The target is a DUF982 domain-containing protein from Phyllobacteriaceae.

Target sequence: MENLDDHGVFETSVRVVLKSKELEIFTTRQAAELLLYSWPTGETGYLSQARMACMRVLGGNEKAETARKAFEDAAAEADILVEEQAI

Starting nanobody, numbered sequentially along the chain: DVQLVESGGGLVQPGGSLRLSCAASGFTFSTAVMGWFRQAPGKEREFIGAISWSGGYIYYAVSEKGRFTISRDNSKNTLYLQMNSLRPEDTAVYYCAAIALGRDGDTNNVGLYWGQGTLVTVSS

A model of the two together, with the target as the first chain:
């Protein structure tokens, strides 16, 4: 079986702060990497939903915005989400 | 190299049951999100469900809720799909999938990896 090389590109990026560094996340694949290997919390419902949303998107069943929303929700729960409401 | 090998497919009568297995290697199974997809003839590949690395959270597609059970055994690096009350519409090739950090040549890549699939035929 071929590995699909789909990145699941977001319409707009999501910004988060991890380990005191601000990161800008543009794709579902990038989000999945953080969710699996760099997340600051233990396993929660939001975290698990975000990981599984990434699978659905990368597997071709849903639009990238599904993973973006789920990732944003998980980041908000973890208190790492950077809001773009400056000014 | 990431490898996912499905087994347990075959011919079964309507109302019957099958248990599929997916043997995994080439990545750290205990940190991967594992899931099942299927593709019926002439249709797009369809998500069935996924299970978190601890097994504590399981997601099923709404249409399959209640008939299928996903489980994993991290000590055996194996993902399972128990299918009950099978219908002719469940006929498809079933694929194991993983989001994991895998090796691809000299680089490590987080991505979605696929098995070869196992055929399930539900027919009288």
């Amino acid at each position: 079986m071929e590995n699909l090389d789909d990145h699941g590109v977001f319409e707009t990026s999501v910004r988060v702060v991890l380990k005191s560094k601000e990161l800008e996340i543009f794709t579902t694949r990038q989000a999945a990497e953080l969710l699996l290997y760099s997340w600051p919390t233990g396993e929660t419902g939001y975290l698990s939903q975000a990981r599984m949303a990434c699978m659905r998107v990368l597997g071709g069943n849903e639009k990238a915005e599904t993973a973006r929303k789920a990732f944003e929700d998980a980041a908000a729960e973890a208190d790492i989400l950077v809001e773009e409401q400056a000014i | 190299d990431v490898q996912l090998v499905e087994s347990g497919g075959g011919l079964v009568q309507p109302g019957g049951s099958l248990r599929l297995s997916c043997a995994a290697s080439g990545f750290t199974f205990s940190t991967a999100v594992m899931g099942w997809f299927r593709q019926a003839p002439g249709k797009e590949r369809e998500f069935i469900g996924a299970i978190s690395w601890s097994g504590g959270y399981i997601y099923y597609a709404v249409s399959e809720k209640g008939r299928f059970t996903i489980s994993r055994d991290n000590s055996k690096n194996t993902l399972y799909l128990q299918m009950n009350s099978l219908r002719p519409e469940d006929t498809a090739v079933y694929y194991c999938a993983a989001i994991a950090l895998g090796r691809d040549g000299d680089t490590n890549n987080v991505g979605l990896y696929w098995g070869q699939g196992t055929l399930v035929t539900v027919s009288s």

All structures and outcomes here are computed, not measured, with each edit judged by how a structure prediction model scores the interface.

## Round 1: S54D and L112D

S54D with L112D is expected to hurt binding badly, and the model cannot place the variant reliably. In the parent sequence, the best design so far, binder S54 hydrogen-bonds to target E43 and binder L112 rests against target M55 and L58. One aspartate would face a like charge and the other a nonpolar patch, so either could be responsible.

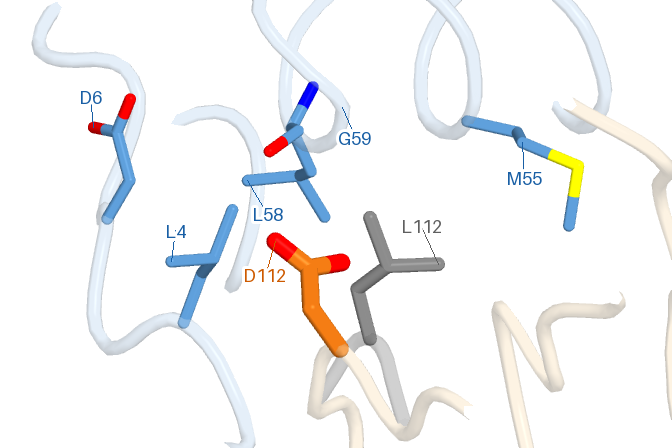
L112D overlaid on the parent pose near target M55, L58 and G59, with the old side chain gray, the new one orange and target residues blue. Dashes in these pictures mark polar contacts in a single prediction; some don't hold up in repeat predictions, and the text doesn't count them.

## Round 2: A50W and V110Q

Computed binding goes down sharply with A50W and V110Q, and no dependable pose emerges. Binder A50 originally touches target M52, while binder V110 fits against target A32, E33 and Y37. Tryptophan may overfill the first site, and glutamine may be too long and polar for the second.

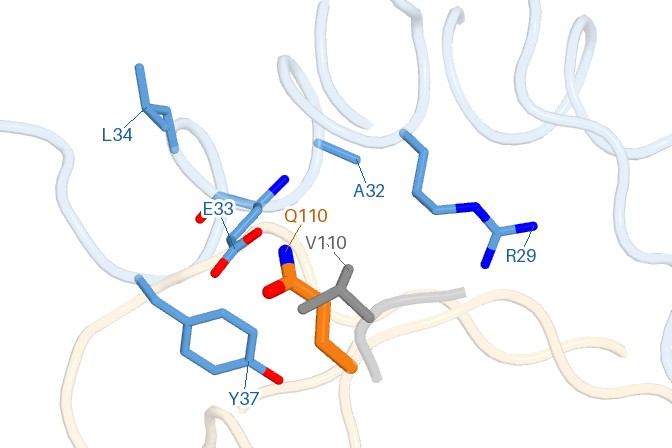
V110Q overlaid on the parent pose near target R29, A32, E33 and Y37.

## Round 3: A50V and L101V

The variant with A50V and L101V is inferior by the score. Binder V50 reaches target M55 as well as M52. However, two backbone hydrogen bonds disappear, from binder position 101 to target Y37 and from binder F47 to target N61, which may outweigh the added packing.

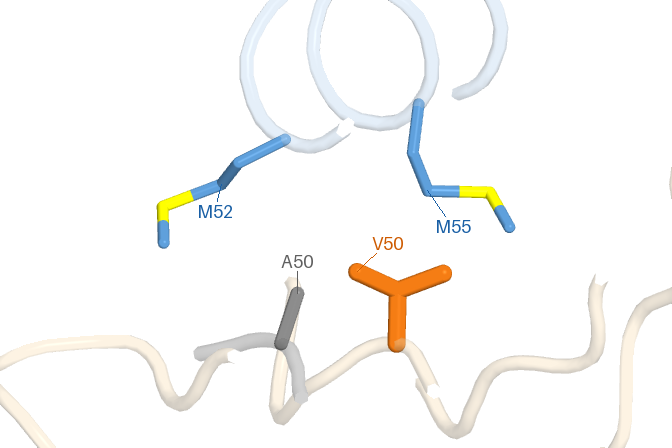
A50V beside target M52 and M55.

## Round 4: Y57E and I99K

Y57E and I99K are predicted to impair binding severely, leaving the pose uncertain. In the parent sequence, Y57 covers target E43, T44, G45 and S48, and binder I99 sits against target L36, C54 and M55. Glutamate may be repelled by target E43, while lysine would bring a charge into nonpolar surroundings.

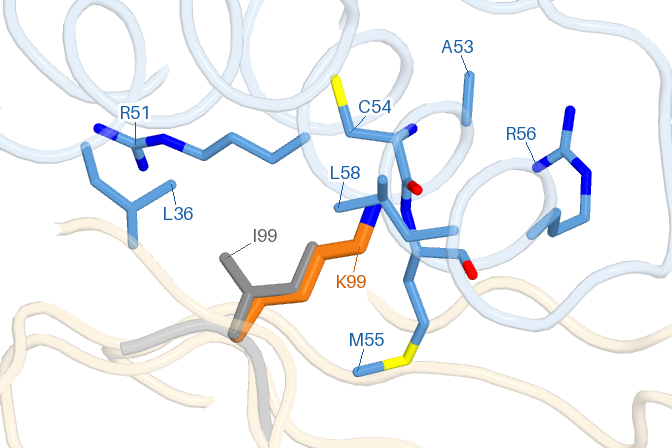
I99K overlaid on the parent pose near target L36, R51, C54 and M55.

## Round 5: L101I and L112F

With L101I and L112F, computed binding goes down. Binder I101 keeps both its packing and its backbone hydrogen bond with target Y37, and binder F112 adds target G59 to M55 and L58. These contacts do not explain the decline.

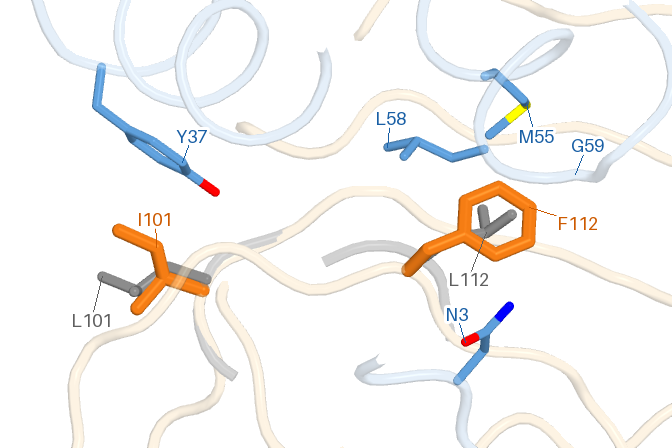
L112F and L101I with target Y37, M55, L58 and G59.

## Round 6: W53L and N109Q

W53L and N109Q are predicted to improve binding greatly, and both enter the parent sequence. In CDR2, L53 retains the contact with target R51, adds target L36 and hydrogen-bonds to target E43 through its backbone. In CDR3, Q109 just reaches target R29, where asparagine has no stable partner. A smaller hydrophobic group or a longer amide could be the benefit, but their effects cannot be separated.

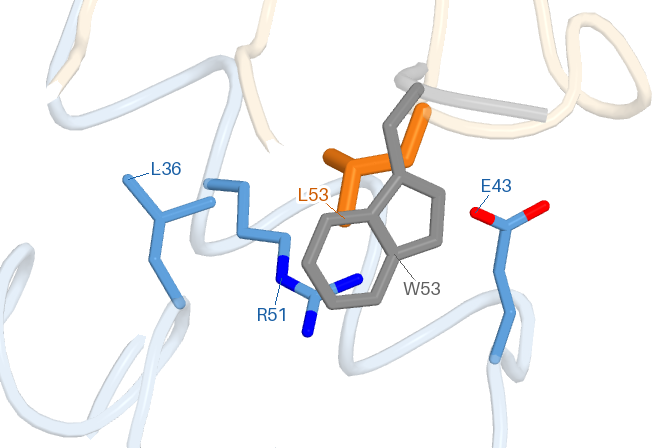
W53L beside target L36, E43 and R51.

## Round 7: Y57N and I99W

Y57N with I99W is far inferior by the score and yields no trustworthy pose. Asparagine probably cannot cover target E43 through G45 as tyrosine does, and tryptophan may be too bulky for the site around target C54 and M55.

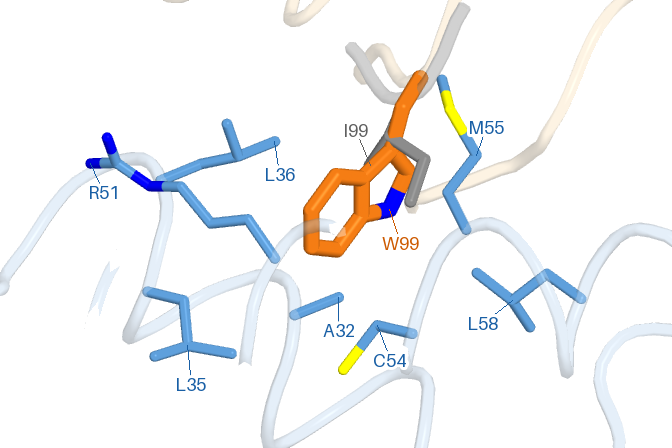
I99W near target L36, C54, M55 and L58.

## Round 8: L53Y and V110L

Computed binding goes down steeply after L53Y and V110L. Binder Y53 lies against target E43 and R51 but gives up the contact with target L36 and the hydrogen bond to E43. Binder L110 keeps its packing partners but loses its backbone hydrogen bond to target R29. Both side chains grow, suggesting limited room at one or both sites.

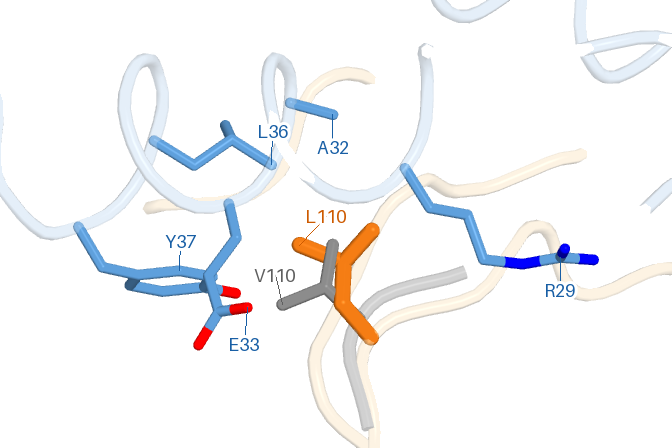
V110L among target R29, A32, E33 and Y37.

## Round 9: Y57V and L112W

Y57V and L112W are expected to hurt binding greatly. Of tyrosine's partners, binder V57 retains only target S48. Binder W112 leaves target M55 and picks up target L4 and G59, while binder W114 loses its own contact with that glycine. Valine seems too short for its site, and the new tryptophan may displace its neighbor.

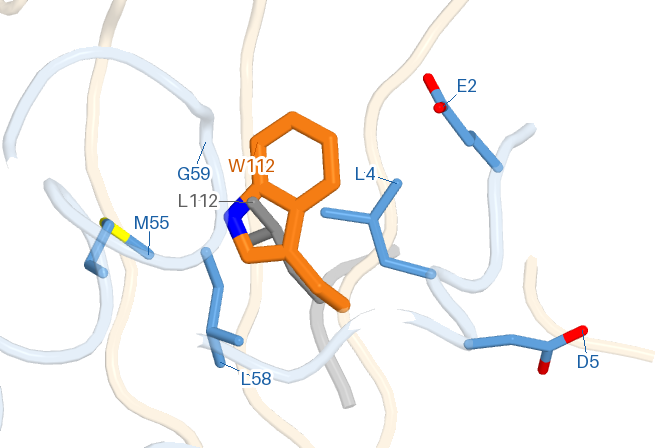
L112W near target L4, M55, L58 and G59.

## Round 10: I51G and V110I

By the score, I51G with V110I is far inferior. Binder position 51 only grazes target M52 before and after, and binder I110 keeps valine's contacts while adding packing against target R29. Elsewhere, binder Y57 loses its hydrogen bond to the target G45 backbone. Glycine may loosen CDR2, or isoleucine may crowd its site; the contacts do not settle which.

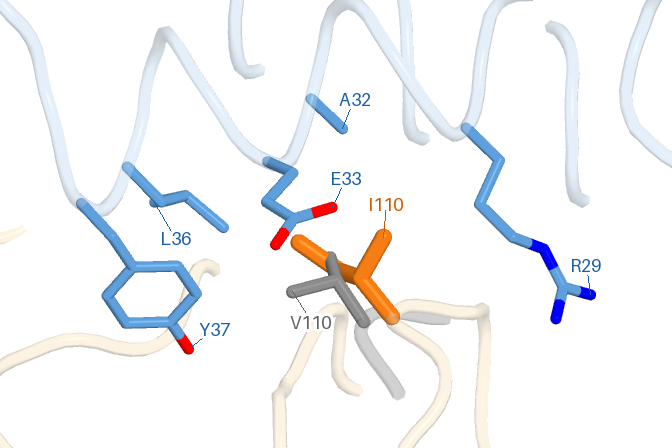
V110I among target R29, A32, E33 and Y37.

## Round 11: G35P and I99F

G35P and I99F leave computed binding essentially unchanged, so the parent sequence stays. Binder P35 meets target M55 more fully, and binder F99 adds target A32 and L58. Meanwhile, binder F37 loses target M55 and G59, and binder V33 loses target R51. The gains and losses appear to cancel.

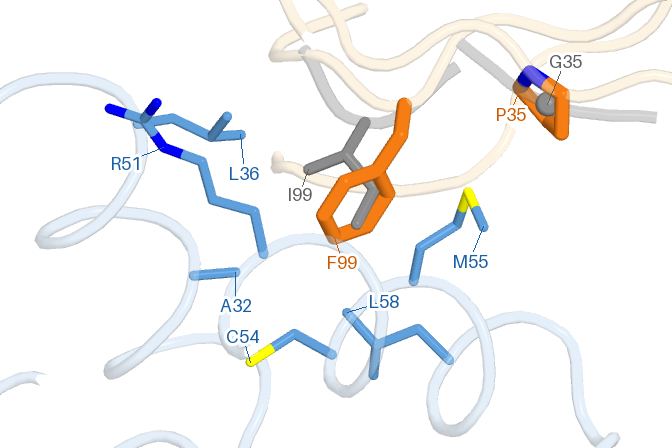
I99F and G35P with target A32, L36, C54, M55 and L58.

## Round 12: S52T and A97S

S52T with A97S is predicted to impair binding. Binder T52 keeps the hydrogen bond to target E43 and gains packing against target S48 and M52, but binder L53 loses its backbone bond to that glutamate. The extra methyl group may nudge the loop. Binder position 97 remains in marginal contact with target M55.

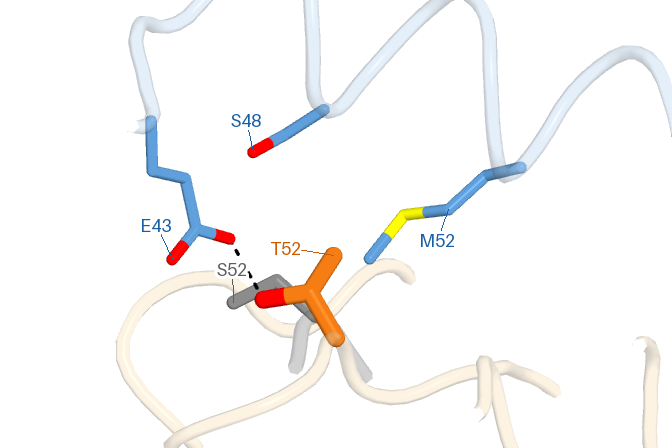
S52T beside target E43, S48 and M52.

## Round 13: A98I and V110W

A98I and V110W send computed binding far down, and the model finds no convincing arrangement. In the parent sequence, A98 only brushes target M55, whereas binder V110 sits against the helix carrying target A32 and E33. Tryptophan may not fit there, though isoleucine could also disturb the base of CDR3.

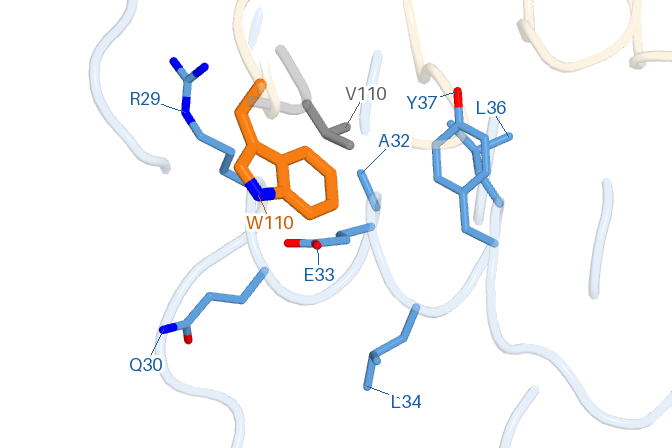
V110W overlaid on the parent pose near target R29, A32, E33 and Y37.

## Round 14: T31V and V110E

The variant with T31V and V110E is far inferior by the score. Binder position 31 stays peripheral, skimming target L36. Binder E110 loses valine's packing and backbone hydrogen bond, making only faint contact with target H7 and R29. Repulsion from target E33 is a plausible cause.

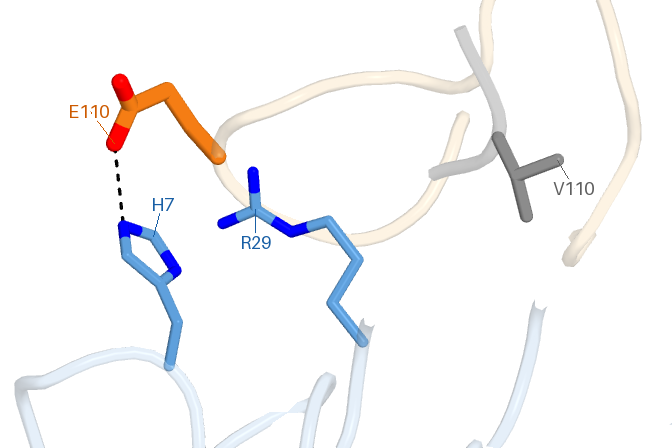
V110E near target H7 and R29, with the old binder overlaid on the new pose.

## Round 15: M34W and Y57Q

M34W with Y57Q is expected to hurt binding severely. Binder Q57 hydrogen-bonds to target S48 but no longer covers target E43, T44 and G45, suggesting that a polar contact cannot replace the ring. Binder W34, like methionine, hardly reaches target M55, although its bulk could strain the nanobody's core.

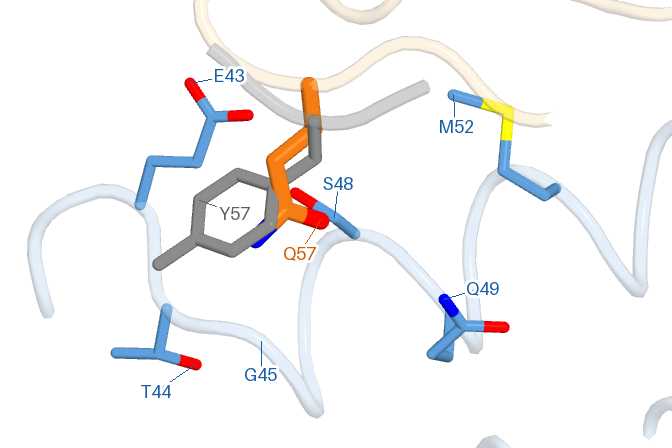
Y57Q beside target E43, T44, G45 and S48.

## Round 16: S52G and I99P

With S52G and I99P, computed binding goes down a long way. Binder G52 lacks serine's hydrogen bond to target E43, and binder P99 loses target C54. Binder L53 also comes away from target L36 and R51. Glycine frees the backbone and proline restricts it, so either may reshape its loop.

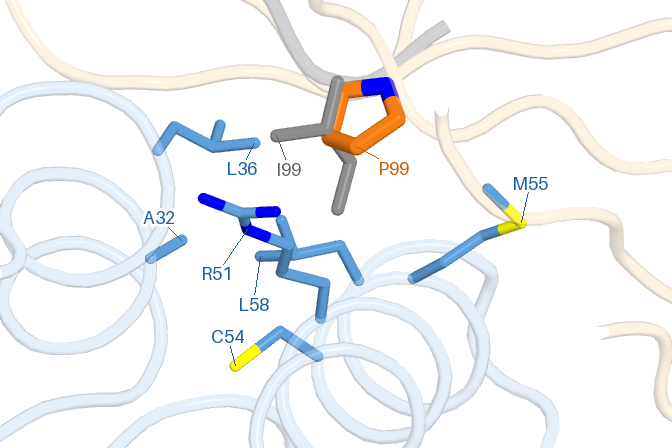
I99P near target L36, C54 and M55.

## Round 17: L53P and Y59R

L53P and Y59R are predicted to impair binding heavily. The pose shifts, and binder P53 has no lasting target contact. Binder Y59 lies against target M52 and R56, but R59 instead forms a salt bridge with target E43 and hydrogen bonds to the target W39 and T41 backbones, close to the like charge of target R51. These new bonds apparently cannot repay the lost packing.

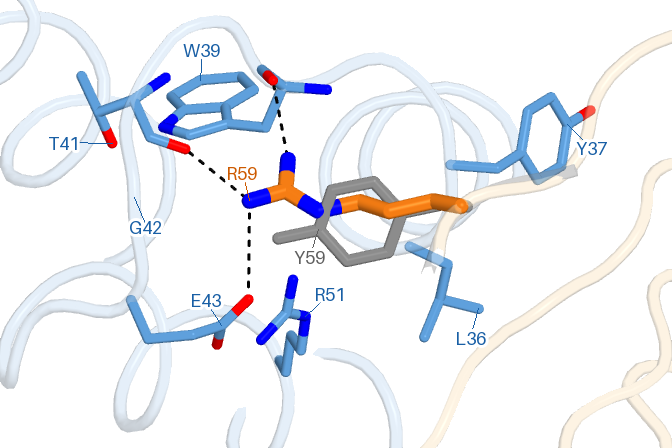
Y59R near target W39, T41, E43 and R51, with the old binder overlaid on the new pose.

## Round 18: T31N and I58T

The variant with T31N and I58T is superior by the score and becomes the parent sequence. Where threonine only skims the target, N31 in CDR1 hydrogen-bonds to the target L36 backbone and to target Y37, also packing against that tyrosine. Binder T58 gains just a glancing contact with target M52. The amide's bonds are the likelier explanation, though neither edit is tested alone.

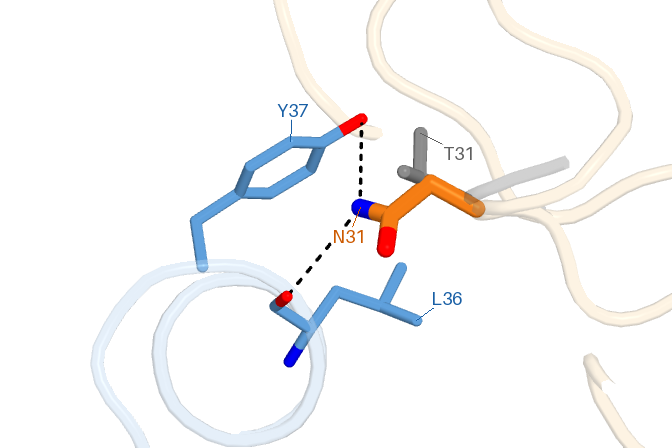
T31N beside target L36 and Y37.

## Round 19: V33T and Y59R

Computed binding goes down sharply with V33T and Y59R, and the placement becomes unreliable. Binder V33 contacts target R51, M52 and M55, where threonine could bury an unpaired hydroxyl. Arginine at binder position 59 would face target R56, so charge repulsion may contribute both here and in round 17.

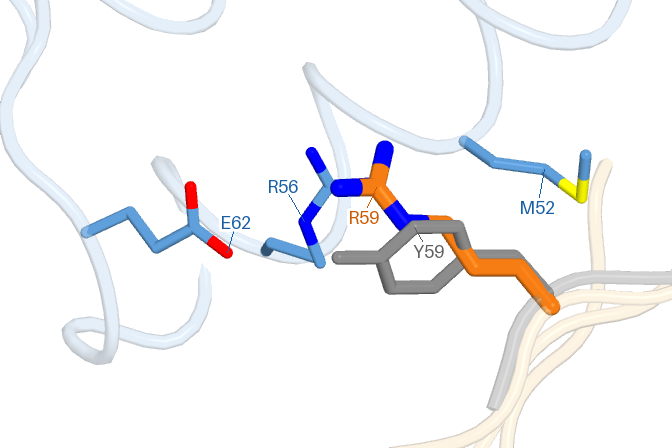
Y59R overlaid on the parent pose near target M52, R56 and E62.

## What the predictions favor

The best design comes from round 18 and carries T31N, W53L, I58T and N109Q. It is far superior to the start by the score, and its interface is modelled with confidence.

Final sequence: DVQLVESGGGLVQPGGSLRLSCAASGFTFSNAVMGWFRQAPGKEREFIGAISLSGGYTYYAVSEKGRFTISRDNSKNTLYLQMNSLRPEDTAVYYCAAIALGRDGDTNQVGLYWGQGTLVTVSS

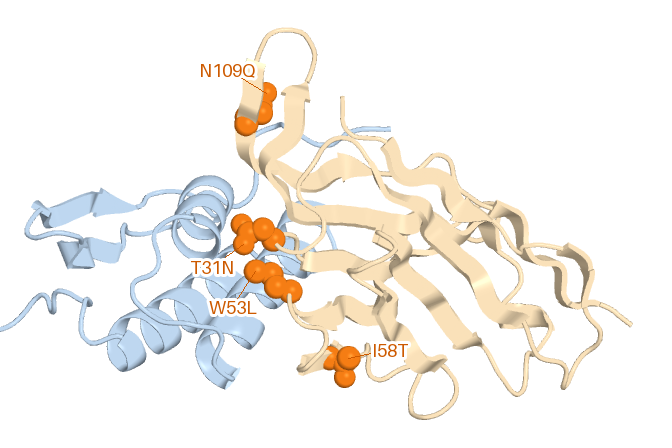
The final complex, with the target pale blue, the binder pale orange and side chains that differ from the start as orange spheres.

The predictions favor nonpolar cover for the target helix from R51 to G59. Binder V33, A50, I99 and L112 supply aliphatic side chains, and binder F37, F47, Y59 and W114 supply rings. On the neighboring helix, they favor compact binder V110 against target A32, E33 and Y37, with binder L101 also meeting that tyrosine.

Neutral hydrogen-bonding groups surround this packing. Binder S52, S54 and the L53 backbone hold target E43, while binder Y57 covers the same loop and bonds to target G45. Binder N31 engages target L36 and Y37, and binder Q109 bonds to target R29.

Because the edits come in pairs, individual penalties remain inferences. Still, the predictions argue against charges at binder positions 54, 57, 59, 99, 110 and 112, extra bulk at 50, 110 and 112, and glycine or proline at 51 to 53. Every variant that replaces binder Y57 or V110 is far inferior by the score.